The target is a DUF4440 domain-containing protein from Deinococcus aquiradiocola.

Target sequence: MIPTNSAAEQDVRRTVTHLHQAMVDARTDVLEDLLDPGYTLTHLTGEVQPREAWFAAIRSRAFEYHHIREVATAVALEPDVAVVTGRGIVTATIHGMRHPWRLAFVMRFVRTGGRWVAMNAQYSTW

Starting binder sequence: MPRNFTREQLAVIRRIRRQKNRLLREARRLYRRAKRSGSERALFKVYELMAVIDDYEDLMSSDDSAREKEREFRELKRKQARVLRELRRELRR

Co-folded model of the target and the binder:
Amino acid sequence: MIPTNSAAEQDVRRTVTHLHQAMVDARTDVLEDLLDPGYTLTHLTGEVQPREAWFAAIRSRAFEYHHIREVATAVALEPDVAVVTGRGIVTATIHGMRHPWRLAFVMRFVRTGGRWVAMNAQYSTW
Amino acid sequence: MPRNFTREQLAVIRRIRRQKNRLLREARRLYRRAKRSGSERALFKVYELMAVIDDYEDLMSSDDSAREKEREFRELKRKQARVLRELRRELRR
Repeated sequence: MIPTNSAAEQDVRRTVTHLHQAMVDARTDVLEDLLDPGYTLTHLTGEVQPREAWFAAIRSRAFEYHHIREVATAVALEPDVAVVTGRGIVTATIHGMRHPWRLAFVMRFVRTGGRWVAMNAQYSTW
Repeated sequence: MPRNFTREQLAVIRRIRRQKNRLLREARRLYRRAKRSGSERALFKVYELMAVIDDYEDLMSSDDSAREKEREFRELKRKQARVLRELRRELRR
């Protein structure tokens, strides 16, 4: 018997990768399906950005994601909650400044209707 | 995940971390000012500072000898000082 945690962990990991690909593709329609309407992003600057403001920043190219390399991820699972702690190199142009940003992230997910939806993310350096 | 840094490397790493943490606190304060100002040039300069913070992280985690880390640390401090002067000048406009 394979533990259900293994399948759930892989689903969460696939969701994170899907989210990152949508960022690079600037697909805010895809991101809308992956993120709770109340999703917030805490940036390295300390700003807590609501989902719709983040989408606007992507659409206006104030935030342009060029490539995201997931360096490491760890998943802490409970039945309907997952916390993903990860590290990545996010090559992005932010307000005109292009840089391969070394970002550590903590993302909280809730399982809803058989899928994982991101509730928030916090970013720091690593 | 133990990384085997020498005692000398760790001493430099601790100094770099202190500098990075001070800069991050300053950059966050300056970010709030830049955002209030509406200046895209100021926002660009804040992200130049964030890039220096990122370079400090890279330097701390590198395999460089203590001497090499110290040399690069001096160069990053010079870059930090230049960008801070430019950003503060922009914010006084």

All structures and outcomes described here are computed, and none has been confirmed by experiment.

Each round mutates the parent sequence, the best design so far, and the first introduces p.Lys20Gln/p.Tyr31Asn/p.Leu43Val. In the binder's first helix, Lys20 grazes target Thr125, while Tyr31 lies against target Thr45 and Glu47, hydrogen bonding to the latter. Leu43, in the second helix, meets target His95. The variant's predicted affinity is far lower than the parent's. Val43 keeps its contact, but Asn31 reaches only target Thr45, Gln20 has no stable partner, and binder Glu57 loses its hydrogen bond to target Thr125. These losses probably add up.

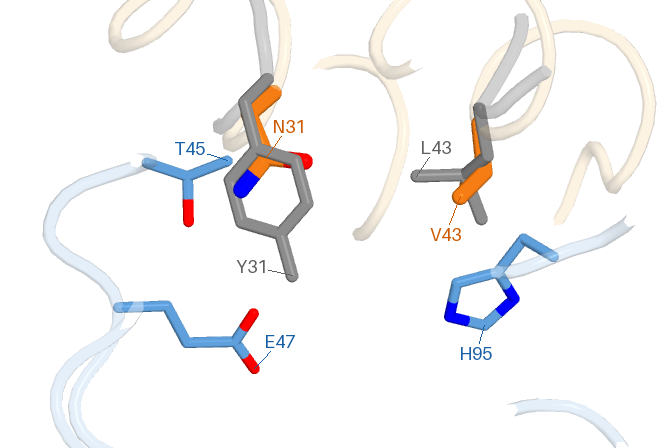
Mutations p.Tyr31Asn/p.Leu43Val near target Thr45, Glu47 and His95, with old side chains in gray, new ones in orange and target residues in blue. Throughout, dashed lines are the polar contacts of just the one model drawn; the text follows the consensus of the predictions, so the two can differ.

The second round, p.Lys20Thr/p.Glu48Phe/p.Met50Val, alters Lys20 and two second-helix residues: Glu48, which rests on target Met97, and Met50, which contacts target Leu44, Thr45 and Trp101. Modelled affinity is greatly reduced, and the binder cannot be placed reliably. A short, branched valine may fill the methionine's space poorly, but no single mutation can be blamed.

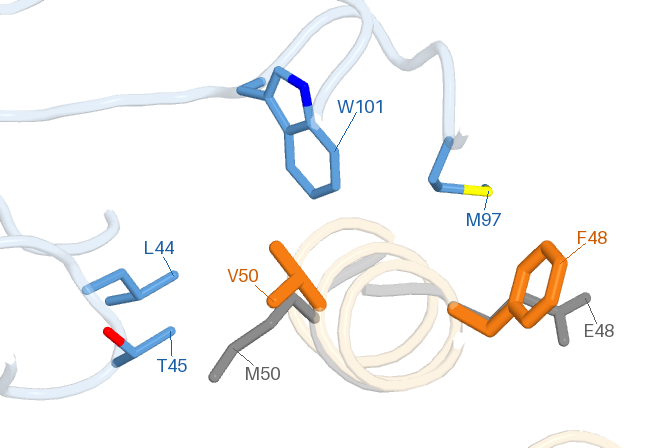
Mutations p.Glu48Phe/p.Met50Val overlaid on the parent's pose, with target Leu44, Thr45, Met97 and Trp101.

Next, p.Tyr47Pro replaces a second-helix ring that lies against target Thr45, Ile94, His95, Met97 and Trp101. Introducing it sharply decreases predicted affinity. No dependable binding arrangement emerges, plausibly because proline removes a broad packing surface and also interrupts the helix's backbone hydrogen bonding.

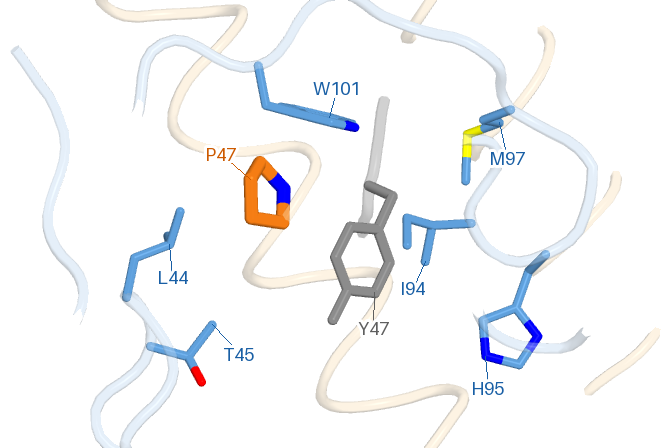
Mutation p.Tyr47Pro among target Thr45, Ile94, His95, Met97 and Trp101.

Farther along that helix, p.Glu57Asn changes a residue that hydrogen bonds to target Thr125 and touches both it and Trp126. What follows for computed binding is essentially no net effect. Asn57 contacts target Trp126 and bonds to its backbone, apparently trading one polar interaction for another. The parent is retained.

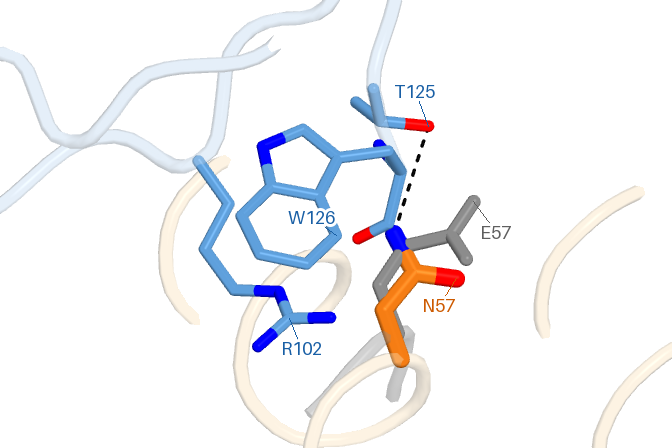
Mutation p.Glu57Asn beside target Arg102, Thr125 and Trp126.

The fifth round combines p.Glu48Leu/p.Asp54Asn/p.Ser61Met. Binder Glu48 meets target Met97, and Ser61 hydrogen bonds to target Arg102. Between them, Asp54 lies against target His99, Trp101 and Arg102, bonding to the histidine and the arginine's backbone. The mutant's predicted binding is diminished. Leu48 and Asn54 preserve the packing, but the bond to target His99 disappears and Met61 only brushes target Arg102. The lost hydrogen bonds are a plausible cause.

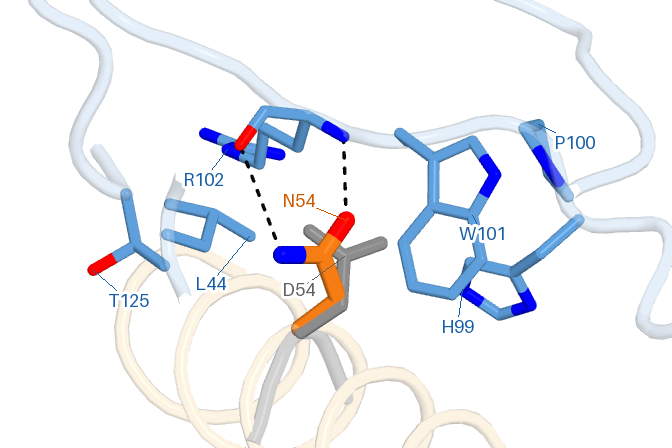
Mutation p.Asp54Asn near target His99, Trp101 and Arg102.

On its own, p.Glu48Asp shortens the side chain resting on target Met97 while keeping its charge. This is predicted to destabilize the complex. Asp48 scarcely reaches the methionine, suggesting that the extra methylene of glutamate supplies useful packing.

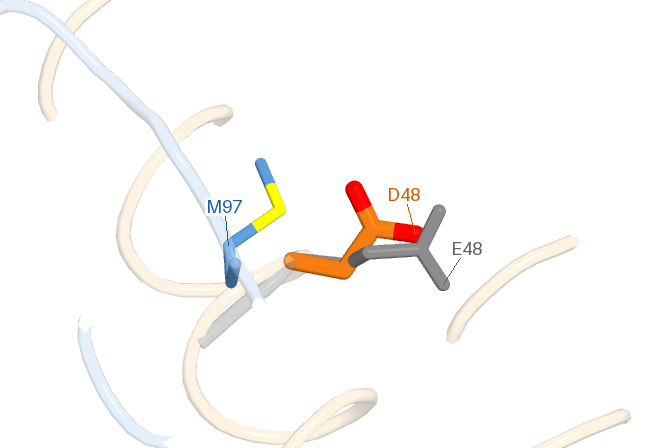
Mutation p.Glu48Asp next to target Met97.

The converse exchange, p.Asp54Glu, lengthens the acid facing target His99, Trp101 and Arg102. Predicted affinity is similar to that of the parent, which stays in place. Glu54 keeps both hydrogen bonds but no longer packs against the histidine, while binder Ala51 and Glu57 lose touch with target Trp101 and Trp126, respectively. The preserved bonds may explain the tolerance.

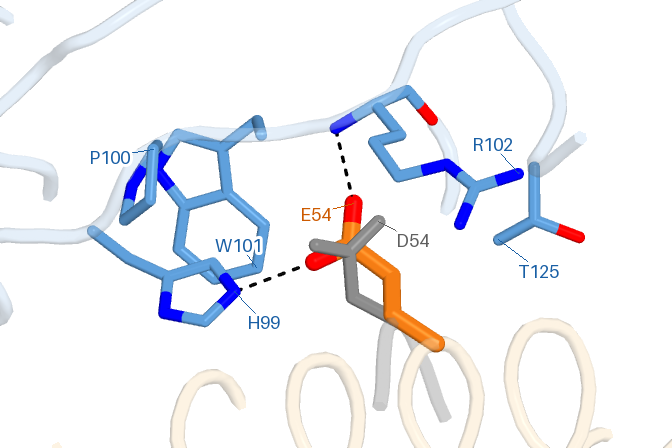
Mutation p.Asp54Glu facing target His99, Trp101 and Arg102.

In the eighth round, p.Tyr31Phe removes the hydroxyl through which the binder's tyrosine hydrogen bonds to target Glu47. Modelled affinity is about unchanged, and the tyrosine is kept. Phe31 still covers target Thr45 and Glu47, so the bond appears dispensable while the ring remains.

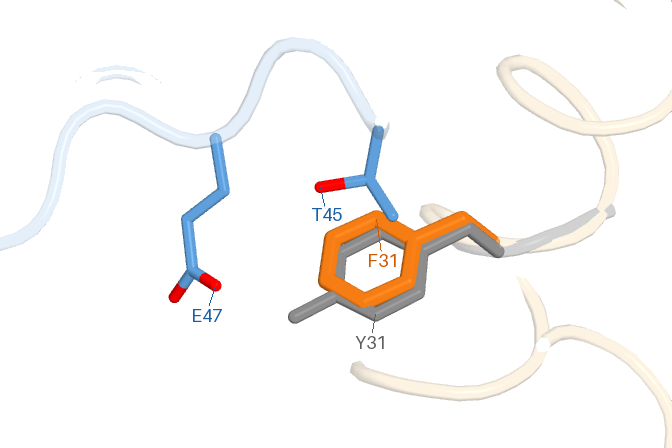
Mutation p.Tyr31Phe against target Thr45 and Glu47.

With p.Tyr47Asn, a small amide replaces the ring spanning target Thr45, Ile94, His95, Met97 and Trp101. Its introduction greatly decreases predicted affinity, leaving the binder's placement uncertain. Asparagine disturbs a helix less than proline does, so the missing aromatic surface is the likelier common cause.

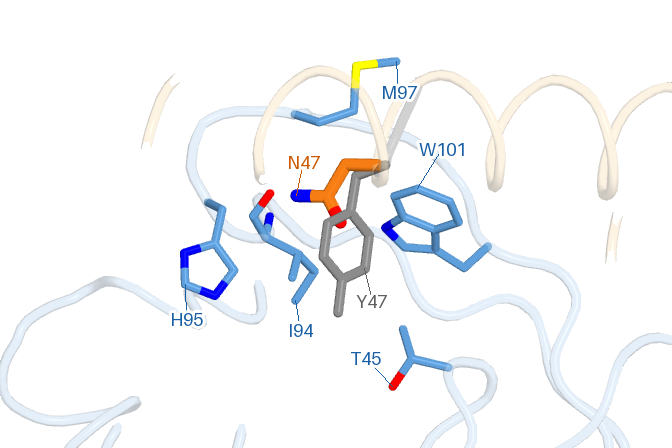
Mutation p.Tyr47Asn overlaid on the parent's pose, with target Thr45, Ile94, His95, Met97 and Trp101.

The binder is next changed by p.Lys35Pro/p.Glu48Leu/p.Ala51Val. Its first-helix Lys35 forms a salt bridge with target Glu47, Glu48 rests on target Met97, and Ala51 sits against target His99 and Trp101. What follows is severe impairment of computed binding, with no trustworthy arrangement of the complex. Proline cannot make the salt bridge and may distort the helix, and valine may crowd the target's rings, but these effects cannot be separated.

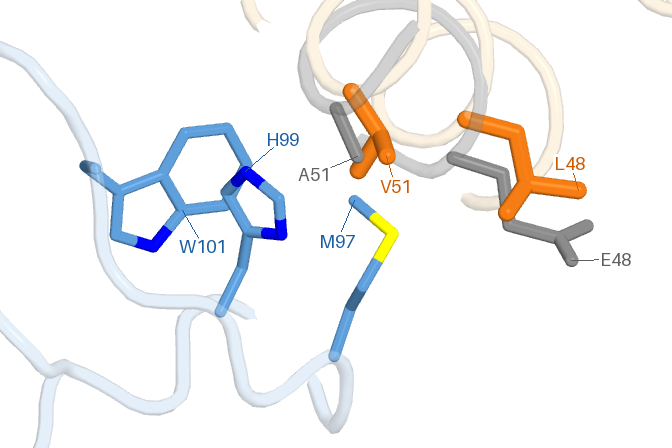
Mutations p.Glu48Leu/p.Ala51Val near target Met97, His99 and Trp101.

The eleventh round introduces p.Leu24Ile/p.Arg28Lys/p.Glu40Gln. In the first helix, Leu24 touches target Leu44, and Arg28 bonds to that residue's backbone while leaning on target Thr45. In the second, Glu40 hydrogen bonds to target His95. The mutant shows diminished binding in the prediction. Gln40 keeps its bond, but Lys28 retains only the packing, Ile24 merely skims target Thr125, and binder Ala51 loses target Trp101. Even conservative exchanges seem able to loosen the hold around target Leu44.

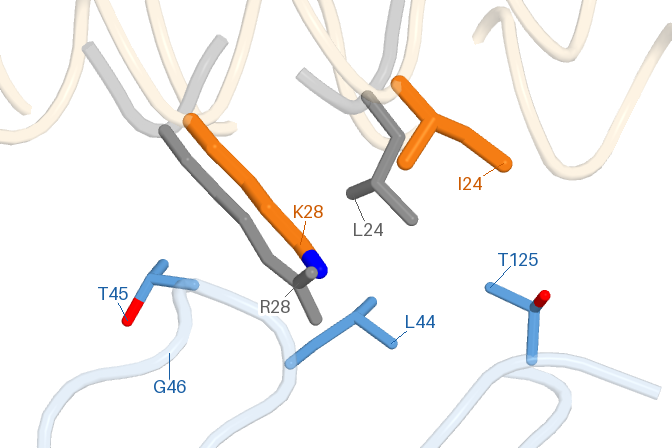
Mutations p.Leu24Ile/p.Arg28Lys near target Leu44, Thr45, Gly46 and Thr125.

The mutation p.Ala11Arg concerns a first-helix residue with no persistent target contact. It leaves the complex's predicted stability about unchanged and is not adopted. The arginine finds no lasting partner either, presumably because it lies too far from the interface.

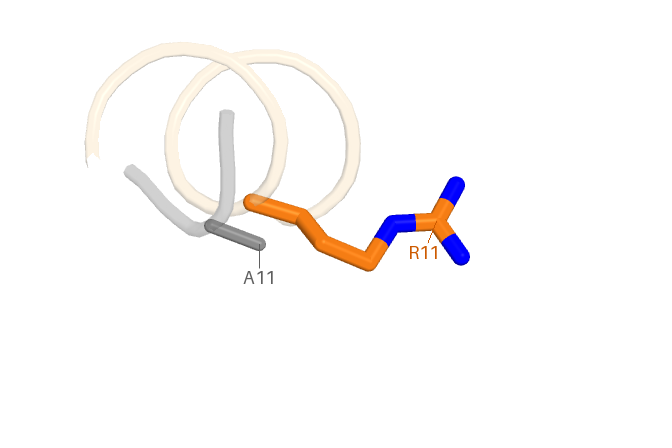
Mutation p.Ala11Arg, with no target residue near enough to be drawn.

The thirteenth round applies p.Met50Phe/p.Glu57Ser/p.Asp58Gln to the second helix. Binder Met50 contacts target Leu44, Thr45 and Trp101, Glu57 meets target Thr125 and Trp126, and Asp58 forms a salt bridge with target Arg102. The variant has higher predicted affinity and becomes the parent sequence. Phe50 keeps the methionine's partners, Ser57 makes a backbone hydrogen bond with target Arg102, and Gln58 only grazes that arginine. A rigid ring may suit this largely hydrophobic patch, though the gain cannot be assigned to one mutation.

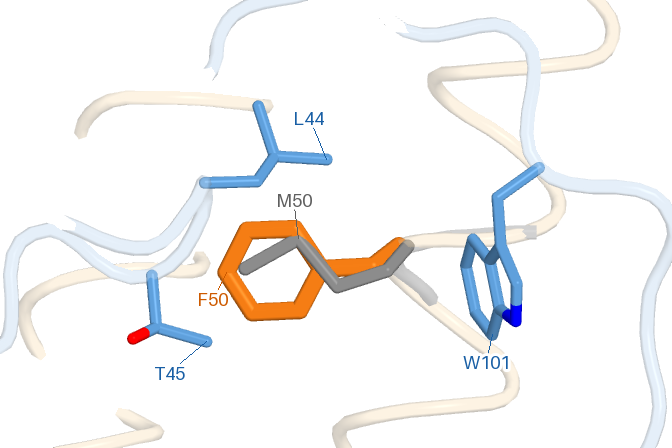
Mutation p.Met50Phe against target Leu44, Thr45 and Trp101.

In this new parent, p.Ser61Asp replaces a serine hydrogen bonded to target Arg102. Computed affinity is essentially unchanged, so the serine stays. Asp61 forms a salt bridge with the same arginine, whose benefit may be offset by the cost of drawing water away from the charges.

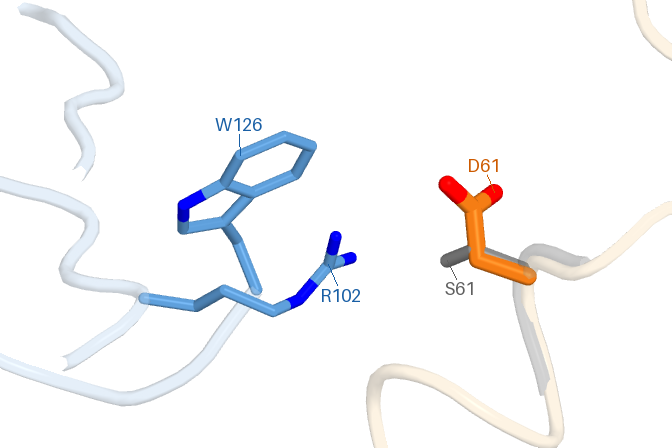
Mutation p.Ser61Asp beside target Arg102 and Trp126.

Next, p.Tyr47Gly removes the entire side chain lying against target Thr45, Ile94, His95, Met97 and Trp101. Introducing it steeply decreases predicted affinity. The binder shifts, and Gly47 makes only glancing contact with target Met97. Together with the proline and asparagine variants, this points to the tyrosine as an anchor.

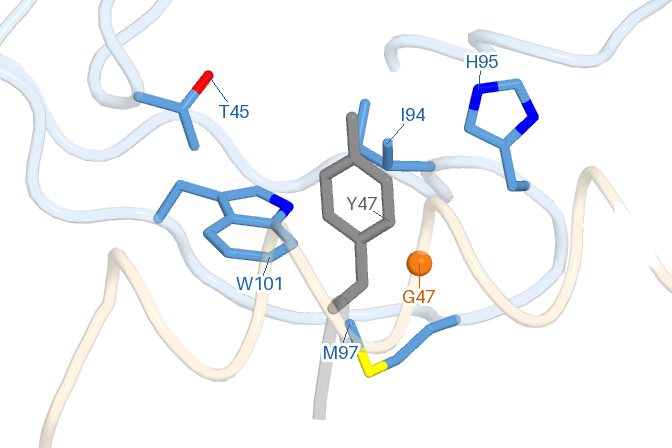
Mutation p.Tyr47Gly among target Thr45, Ile94, His95, Met97 and Trp101.

The sixteenth round is p.Phe50Trp/p.Ala51Gln/p.Ser57Asp. Binder Phe50 contacts target Leu44, Thr45 and Trp101, Ala51 meets target His99 and Trp101, and Ser57 has its backbone bond with target Arg102. The predicted consequence for binding is a large impairment. Trp50 keeps the same partners, Gln51 trades target Trp101 for Met97 and bonds to His99, and Asp57 bonds to target Thr125 and touches Trp126. Binder Asp54 gains a salt bridge to target Arg102 but loses its bond to that backbone and its packing against His99. The bulkier residues may keep the helix from seating properly despite the new bonds.

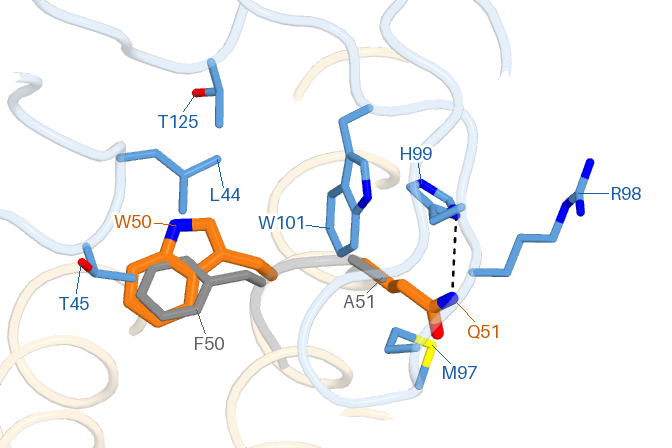
Mutations p.Phe50Trp/p.Ala51Gln near target Leu44, Thr45, Met97, His99 and Trp101.

With p.Asp54Thr, a neutral residue replaces the acid that contacts target His99, Trp101 and Arg102. The mutant's predicted binding is enhanced, and it becomes the parent sequence. Thr54 bonds to target His99 and touches Arg102, without the earlier backbone bond. Elsewhere, binder Asp55 gains a bond to target His99, Leu24 gains contact with target Leu44, and Ser57 with target Thr125. Binder Lys20 loses a bond to target Thr125, and Phe50 parts from target Trp101. The benefit may come from this resettling rather than from neutrality alone, since the variant carrying Asn54 fared worse.

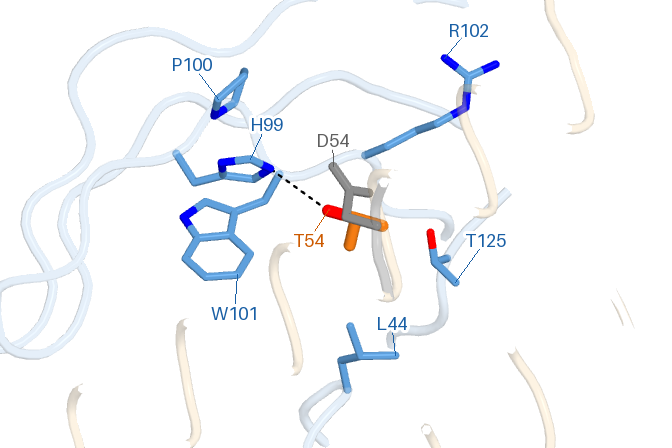
Mutation p.Asp54Thr facing target His99, Trp101 and Arg102.

The eighteenth round combines p.Glu40Ala/p.Thr54Glu/p.Gln58Tyr. In the current parent, Glu40 only brushes target His95, Thr54 bonds to target His99 and touches Arg102, and Gln58 both rests on and bonds to that arginine. The combination is predicted to destabilize the complex greatly and is discarded. Ala40 has no stable partner, and Tyr58 keeps only the packing. Glu54 retains the histidine bond and adds a salt bridge to target Arg102, and binder Phe50 regains target Trp101, but the contacts that binder Leu24, Asp55 and Ser57 gained with Thr54 vanish. Glutamate at 54 was tolerated earlier, so the loss may reflect both giving up threonine and the accompanying mutations.

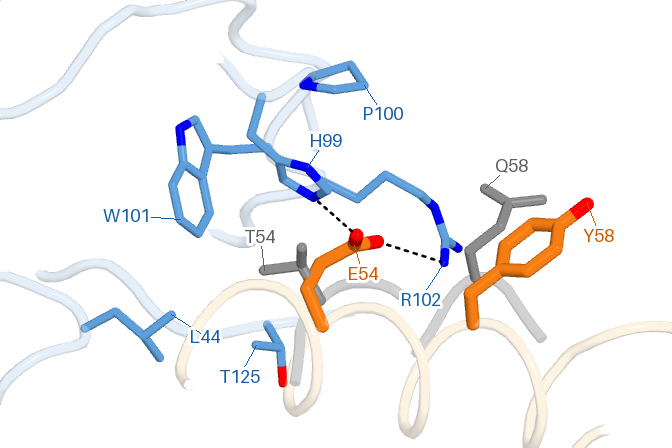
Mutations p.Thr54Glu/p.Gln58Tyr near target His99, Trp101 and Arg102.

The best design overall carries p.Met50Phe/p.Asp54Thr/p.Glu57Ser/p.Asp58Gln. Its interface is modelled with confidence, and its predicted binding is far better than that of the starting design.

Final binder sequence: MPRNFTREQLAVIRRIRRQKNRLLREARRLYRRAKRSGSERALFKVYELFAVITDYSQLMSSDDSAREKEREFRELKRKQARVLRELRRELRR

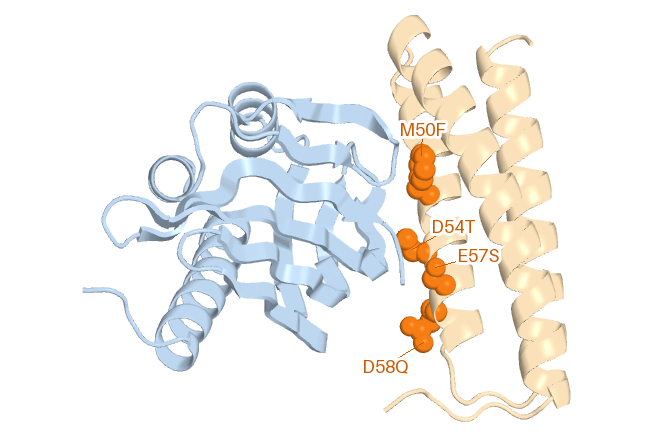
The whole final complex, with the target in pale blue, the binder in pale orange and side chains that differ from the start as orange spheres.

The predictions favor a binder anchored by Tyr47, whose ring spans target Thr45, Ile94, His95, Met97 and Trp101, with binder Leu43 and Phe44 covering the neighboring target residues 95 to 97. Around this anchor, they favor a side chain at 48 long enough to reach target Met97 and, on evidence from combined mutations only, phenylalanine at 50 against target Leu44 and Thr45 and a small alanine at 51. In the first helix, the preferred design keeps Leu24 and Arg28 at target Leu44, an aromatic ring at 31, and Lys35 paired with target Glu47.

Toward target His99, Arg102 and Thr125, the predictions favor mostly neutral hydrogen-bonding side chains: Thr54 most clearly, supported by Asp55 and accompanied by Ser57, Gln58 and Ser61. No variant that adds a salt bridge to target Arg102 improves predicted binding. The changes to avoid are removing the ring at 47 and shortening residue 48 to aspartate and, less certainly, placing proline in the contacting helices or adding bulk beyond Phe50 and Ala51.